Mutations in a nanobody designed against a sigma-70 family RNA polymerase sigma factor

Target sequence: MKVYDFTVPELNYFRTYCNFTDEERALFEYRAKNYPLEYCAELMNVSVSTAKRLSRKVNNKIIRVC

Starting nanobody, numbered sequentially: QVQLVESGGGLVQAGGSLRLSCVVSGSSSSILISGWYRQAPGKQRELVAAITSRGFTYYVDSVKGRFTISKDNAKKTVYLQMNSLKPEDTADYFCNLKIVEDDEDQVWGQGTQVTVSS

Modelled complex:
Amino acid sequence: MKVYDFTVPELNYFRTYCNFTDEERALFEYRAKNYPLEYCAELMNVSVSTAKRLSRKVNNKIIRVC
Amino acid sequence: QVQLVESGGGLVQAGGSLRLSCVVSGSSSSILISGWYRQAPGKQRELVAAITSRGFTYYVDSVKGRFTISKDNAKKTVYLQMNSLKPEDTADYFCNLKIVEDDEDQVWGQGTQVTVSS
Repeated sequence: MKVYDFTVPELNYFRTYCNFTDEERALFEYRAKNYPLEYCAELMNVSVSTAKRLSRKVNNKIIRVC
Repeated sequence: QVQLVESGGGLVQAGGSLRLSCVVSGSSSSILISGWYRQAPGKQRELVAAITSRGFTYYVDSVKGRFTISKDNAKKTVYLQMNSLKPEDTADYFCNLKIVEDDEDQVWGQGTQVTVSS
């Protein structure tokens, strides 16, 4: 899922309704800036494997509210 | 491969109406959001209206009360009903789908021109 391809109104809808945890929100906001997942992991001080798991959770929450 | 074909554009007088259609062809994936975008000469493409698979809608402020997005899942078609058209609505209108796939694709149509004369 290319979070950076959503428009500001769509991103605001997700911010409101997805009920992100703090880590999920941090990843969502980095991905909206088009940061590669490996770079997101570095910024968040987590493993790439953890960032991939968080990314799947973020994607699933986005799908749930659509 | 998924393709989008827009139709229904044309020349219309201010105050008039048009209905745009976006027909989805090819293999069907789970659609998250269907949207209409527009691009006027010299401007960036902007989101005009969107509808989620569950039916939530969004409209940019300049078209609220005048435009209605809808879909017909049986016909695989997304519509934009445009009423009370203004010269400022003149633009190339594009259909877009955000879909759920392993490759996380979005799909664009080729556009249909709407020209509103005063």

All structures and binding effects here are model predictions, and experiments could show otherwise.

1. The predicted call for R54K, in CDR2: binding is up. Like arginine, lysine hydrogen-bonds to the backbone of target R64, lies against target C66 and pairs with it backbone to backbone. These unchanged contacts do not explain the gain. The variant becomes the template for subsequent mutations.

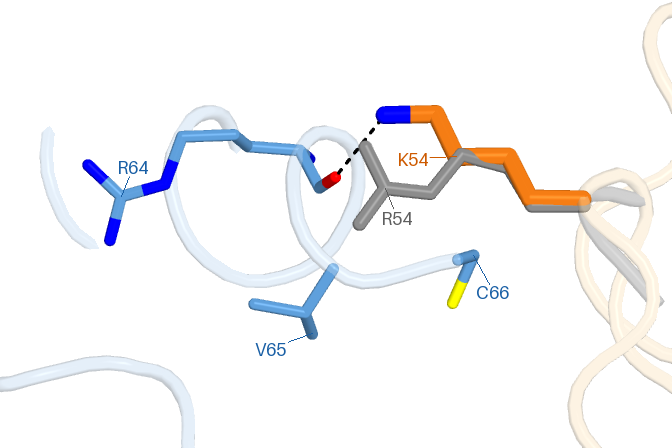
R54K near target R64, V65 and C66, with the old side chain gray, the new one orange and target residues blue. Throughout, dashed lines are the polar contacts of just the one model drawn; the text goes by what most predictions agree on, which may be fewer bonds.

2. D105N, in CDR3, is likely an improvement. Asparagine keeps the packing and backbone hydrogen bond with target K2, while removing a negative charge close to target D5. Binder D103 also gains a backbone hydrogen bond to K2. Reduced repulsion and this added bond may both help. The template now includes N105.

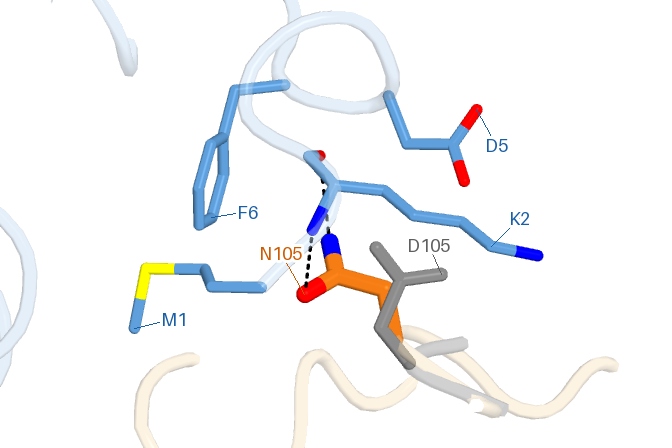
D105N near target M1, K2, D5 and F6.

3. If the binder takes on Q106R, in CDR3, its engagement with the target will likely be severely impaired. Glutamine rests against target D5, whereas arginine bonds to the D5 backbone and forms a salt bridge with target E10. Binder K98 switches its own salt bridge from E10 to D5, and framework L47 loses target T7 and E10. The new charge appears to displace a better arrangement, and Q106 stays.

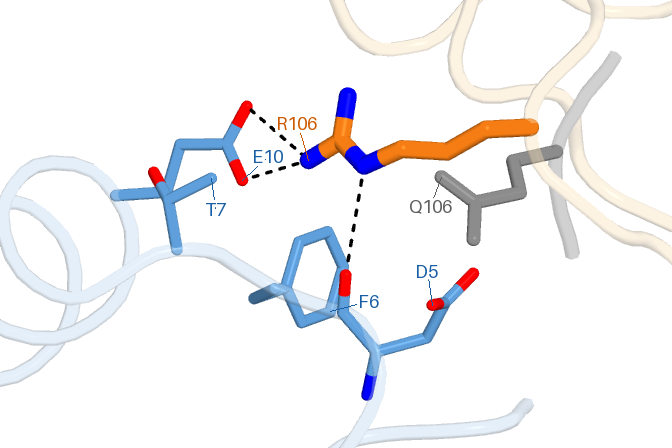
Q106R near target D5, F6, T7 and E10.

4. For T52Y in CDR2 with E101I and N105L in CDR3, predicted binding is sharply down. Tyrosine touches target Y13 and C66, as threonine does, and I101 gives up a marginal contact with target M1. Leucine cannot reproduce the hydrogen bond from N105 to target K2, and binder D103 loses its bond too. Weaker anchoring at K2 may contribute, but the mutations are not separated. None is kept.

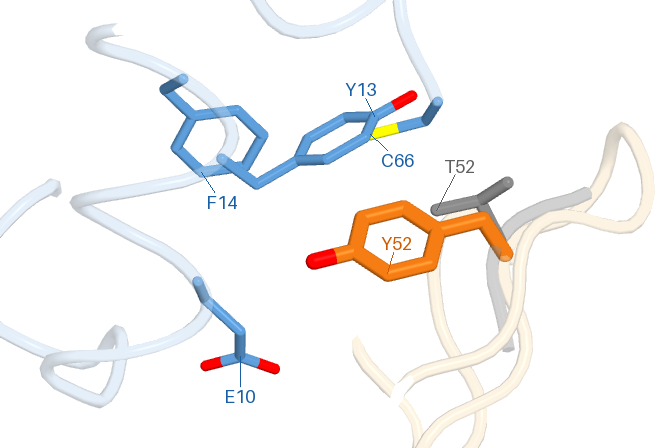
T52Y near target E10, Y13, F14 and C66.

5. Combining S53R and F56Y in CDR2 with D103E in CDR3 is likely a wash. R53 retains the backbone pairing with target C66 and adds a hydrogen bond to the backbone of target I63. Y56 keeps target Y13 but loses Y17, while E103 only grazes target K2, without the former bond. Gains and losses may cancel, and the template stands.

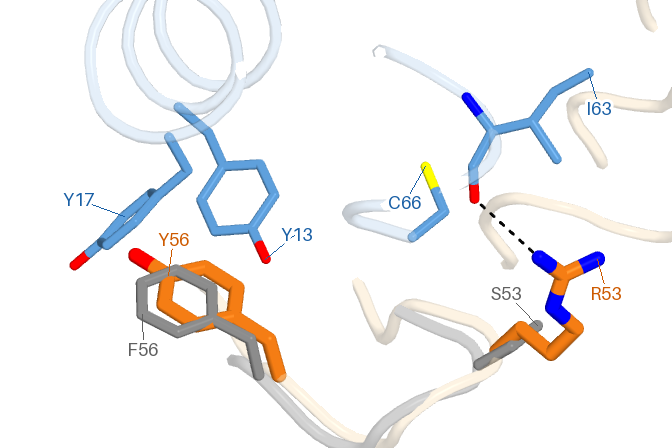
S53R and F56Y near target Y13, Y17, I63 and C66.

6. With Y58D in CDR2 and D102V and Q106F in CDR3, engagement will likely be greatly weakened. No reliable bound arrangement emerges, so the new contacts are unknown. In the template, Y58 lies against target P9, Q106 against target D5, and D102 has no stable partner. Replacing a ring with a charge beside proline could be costly, although no single cause is established. The variant is dropped.

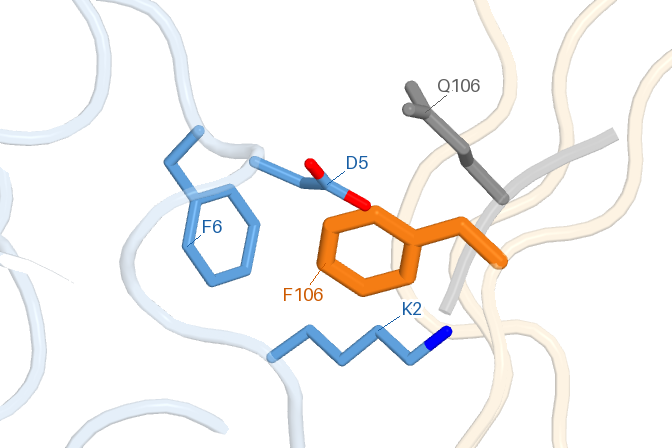
Q106F near target K2, D5 and F6.

7. The computed call for D102G, in CDR3: binding is flat. Neither aspartate nor glycine contacts the target consistently, which suggests that this side chain contributes little here. The template keeps D102.

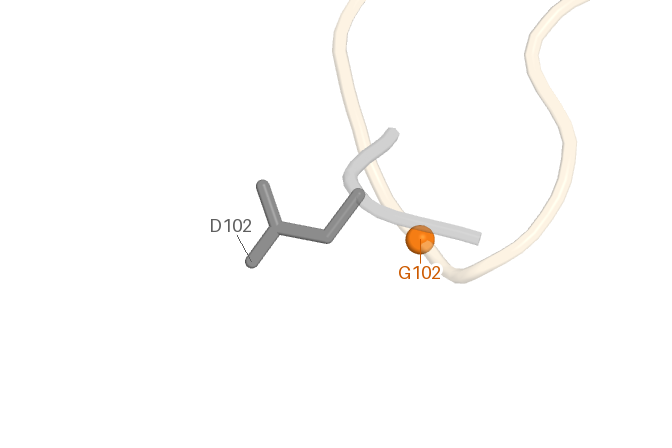
D102G, with the old binder superimposed on the new pose and no target residue near enough to draw.

8. T52N and F56Y in CDR2, together with N105P in CDR3, are likely a major setback. The variant cannot be placed on the target with confidence. It alters T52, which touches target Y13 and C66, and replaces the amide that bonds to target K2 with a proline that constrains the loop. F56Y also occurs in the neutral variant 5, making the other two mutations likelier causes. The template is unchanged.

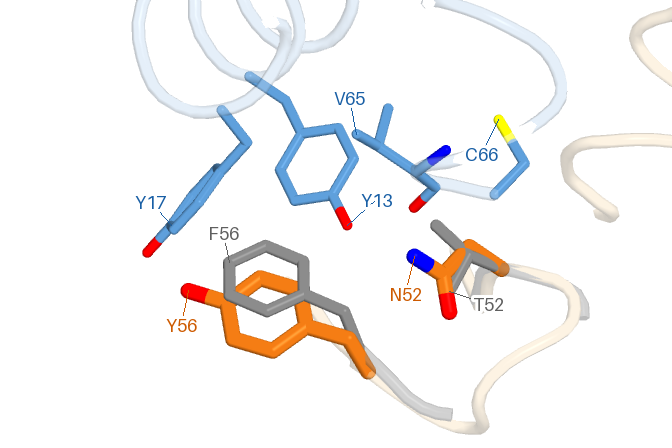
T52N and F56Y, superimposed on the earlier design's pose, near target Y13, Y17, V65 and C66.

9. If the binder acquires E101P, in CDR3, its engagement will likely be strongly impaired. Glutamate only brushes target M1. Proline instead settles against target I63, while binder V100 loses that same contact. Proline's restricted backbone may reshape the loop at a cost that the new packing cannot repay. E101 stays.

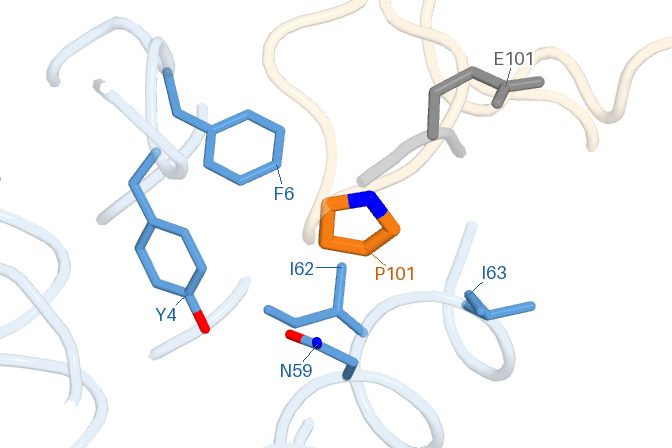
E101P, with the old binder superimposed on the new pose, near target Y4, F6, N59, I62 and I63.

10. For Y58R in CDR2 with D102S and D103L in CDR3, modelled binding is far down. The template's contacts from Y58 to target P9 and from D103 to target K2 are at stake, but no dependable pose shows what replaces them. As in variant 6, a charge at position 58 accompanies the loss, without being tested alone. The variant is discarded.

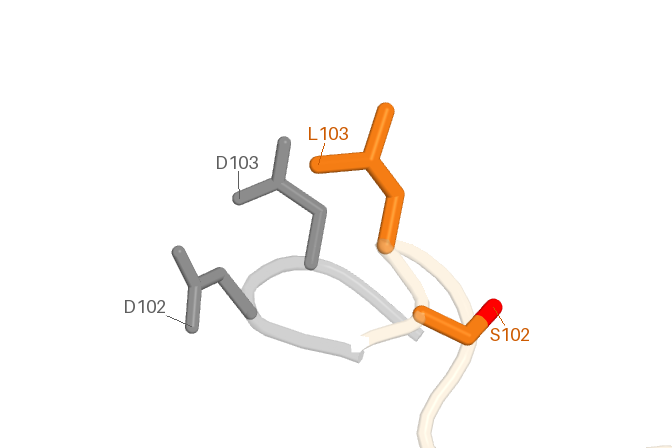
D103L and D102S, superimposed on the earlier design's pose, with no target residue near enough to draw.

11. S53R and F56Y in CDR2, joined by V100S in CDR3, are likely a step forward. R53 again adds a bond to the backbone of target I63, and Y56 keeps target Y13 without Y17. The smaller, polar S100 has less contact with I63 than valine does. Relative to variant 5, the advantage could reflect V100S, retention of D103 and its bond to target K2, or both. All three mutations enter the template.

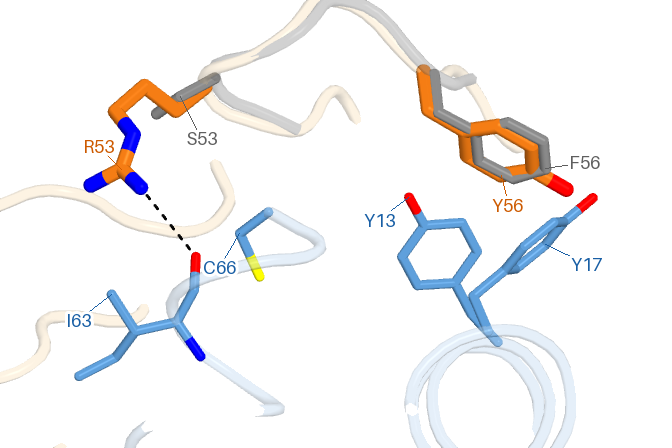
F56Y and S53R near target Y13, Y17, I63 and C66.

12. With R53A in CDR2 and D103E and N105S in CDR3, engagement will likely be preserved. Alanine loses the bond to target I63 but keeps the backbone pairing with target C66, which needs no long side chain. E103 and S105 both lose hydrogen bonds to target K2, although S105 still touches it and gains a bond to target D5, perhaps compensating. The template stands.

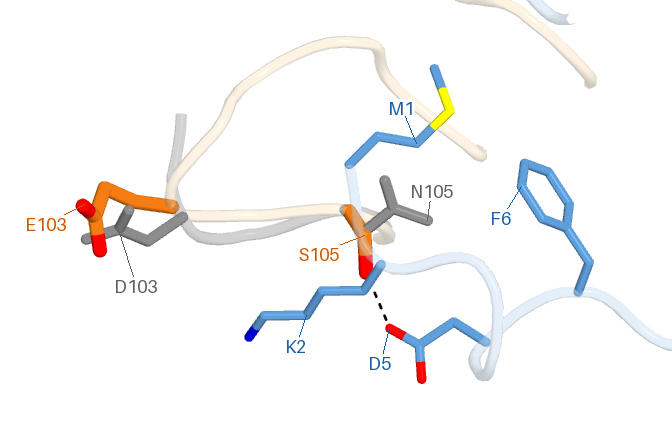
N105S and D103E near target M1, K2, D5 and F6.

13. For T52S and Y58P in CDR2 with D103S in CDR3, predicted binding is steeply down. S52 keeps its bond to target C66 but loses target Y13. P58 and S103 scarcely reach target P9 and K2, respectively. Binder Y56 gains a bond to the P9 backbone, but the salt bridge from binder K98 to target E10 disappears. These scattered losses plausibly add up, and no mutation is retained.

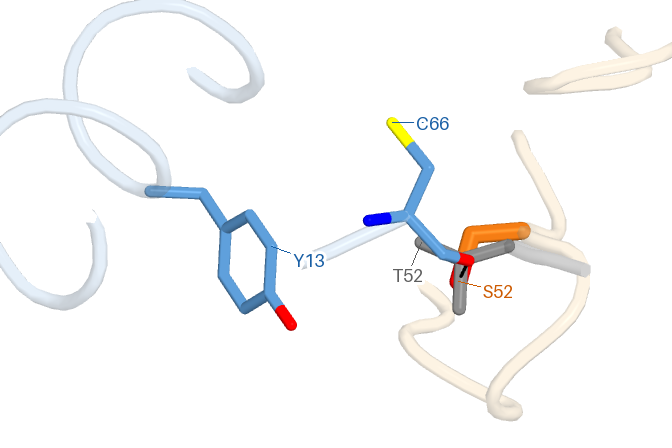
T52S near target Y13 and C66.

14. L32F in CDR1, with D103G and N105D in CDR3, is likely a large setback. The bulkier F32 keeps target C66 but trades I63 for M1 and F6. Positions 103 and 105 lose their hydrogen bonds to target K2. Elsewhere, binder I33 and K98 lose target E10, and binder L47 loses target P9, suggesting a broadly disturbed fit. The variant is set aside.

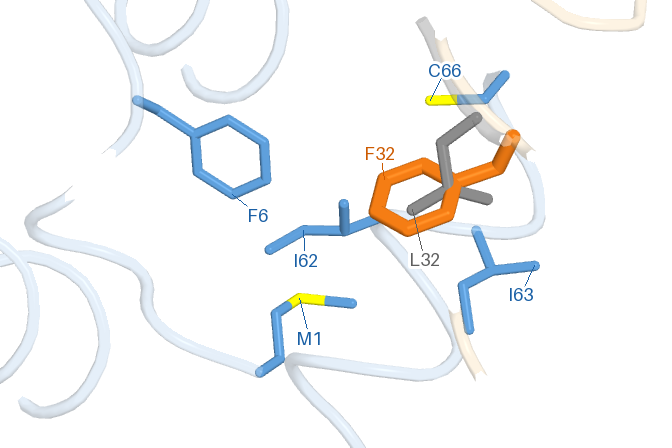
L32F near target M1, F6, I62, I63 and C66.

15. If the binder takes on N105D alone, its engagement will likely be impaired. Aspartate forms a salt bridge with target K2 in place of asparagine's packing and backbone hydrogen bond. Consistent with variant 2, the neutral amide is preferred in this setting, perhaps because an exposed salt bridge makes up for too little. N105 stays.

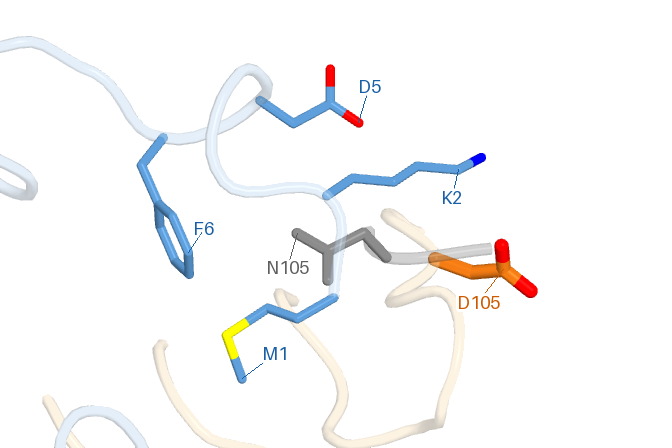
N105D near target M1, K2, D5 and F6.

16. For I33H in CDR1 with D103Y and N105K in CDR3, computed binding is greatly reduced. No convincing complex is obtained. Histidine replaces a nonpolar side chain lying against target E10 and C66, and both residues that bond to target K2 change. Lysine might repel K2, but the cause remains unresolved. The template is unchanged.

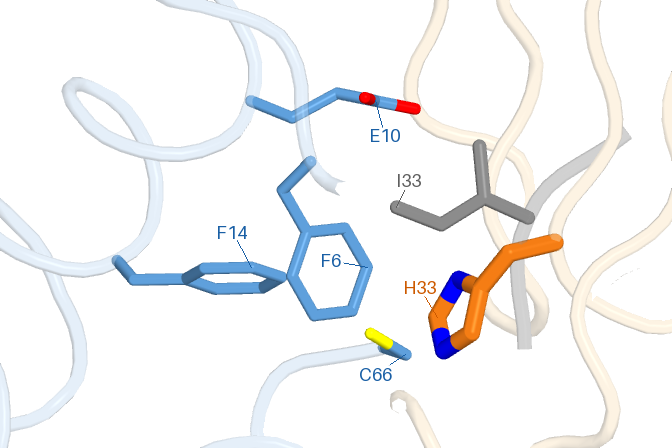
I33H, superimposed on the earlier design's pose, near target F6, E10, F14 and C66.

17. Y58I in CDR2, with I99F and N105D in CDR3, is likely an improvement. Tyrosine touches only target P9, whereas the branched isoleucine meets P9, E10 and Y13 along a target helix. F99 grazes target M1, which I99 does not steadily reach, and D105 again forms a salt bridge with target K2. Binder L32 gains packing against M1, and binder S100 and D102 bond to its backbone, although I33 loses E10. Since N105D alone is unfavorable, the gain probably involves Y58I, I99F or their interplay with it. All three are kept.

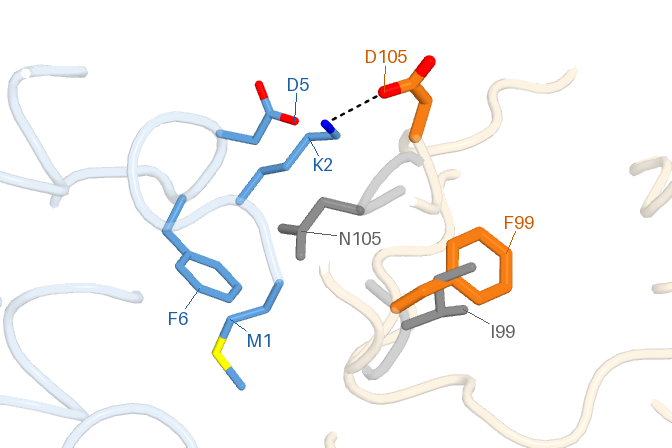
N105D and I99F near target M1, K2, D5 and F6.

Variant 17 is the best design overall, with a confidently modelled interface and predicted binding far above that of the starting nanobody. It carries S53R, R54K, F56Y, Y58I, I99F and V100S, with position 105 restored to aspartate.

Final sequence: QVQLVESGGGLVQAGGSLRLSCVVSGSSSSILISGWYRQAPGKQRELVAAITRKGYTIYVDSVKGRFTISKDNAKKTVYLQMNSLKPEDTADYFCNLKFSEDDEDQVWGQGTQVTVSS

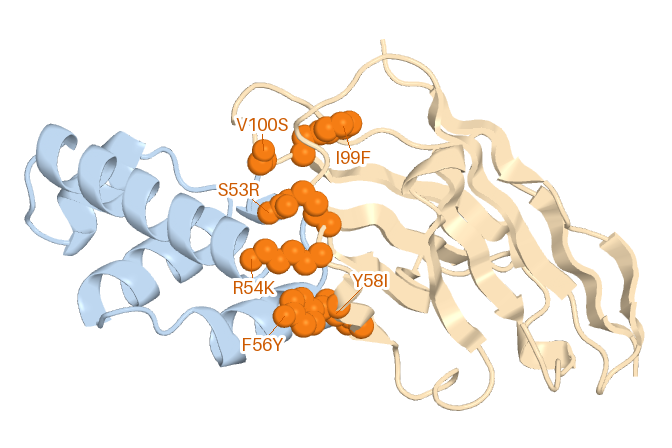
The final complex, with the target pale blue, the binder pale orange and side chains that differ from the start as orange spheres.

The predictions favor a binder that holds both ends of this target sequence. Target C66 is surrounded by binder L32, I33 and T52 and paired with the backbone at positions 53 and 54. Lysine is preferred to arginine at 54, while 53 appears tolerant. At the other end, binder S100 and D102 bond to the backbone of target M1, and a small polar residue at 105 meets target K2. Asparagine is favored there in single comparisons, although the best combination contains aspartate.

Between these anchors, the models favor nonpolar packing from binder Y37, L47 and I58 across target T7, P9, E10 and Y13, a neutral Q106 against target D5, and a salt bridge from binder K98 to target E10. Each variant seen to lose that bridge fares much worse. Arginine at 106 and proline at 101 are disfavored individually. Charge or proline at 58, replacement of T52, and aromatic rings at 32 or 33 also merit caution, though that evidence comes only from combined mutations.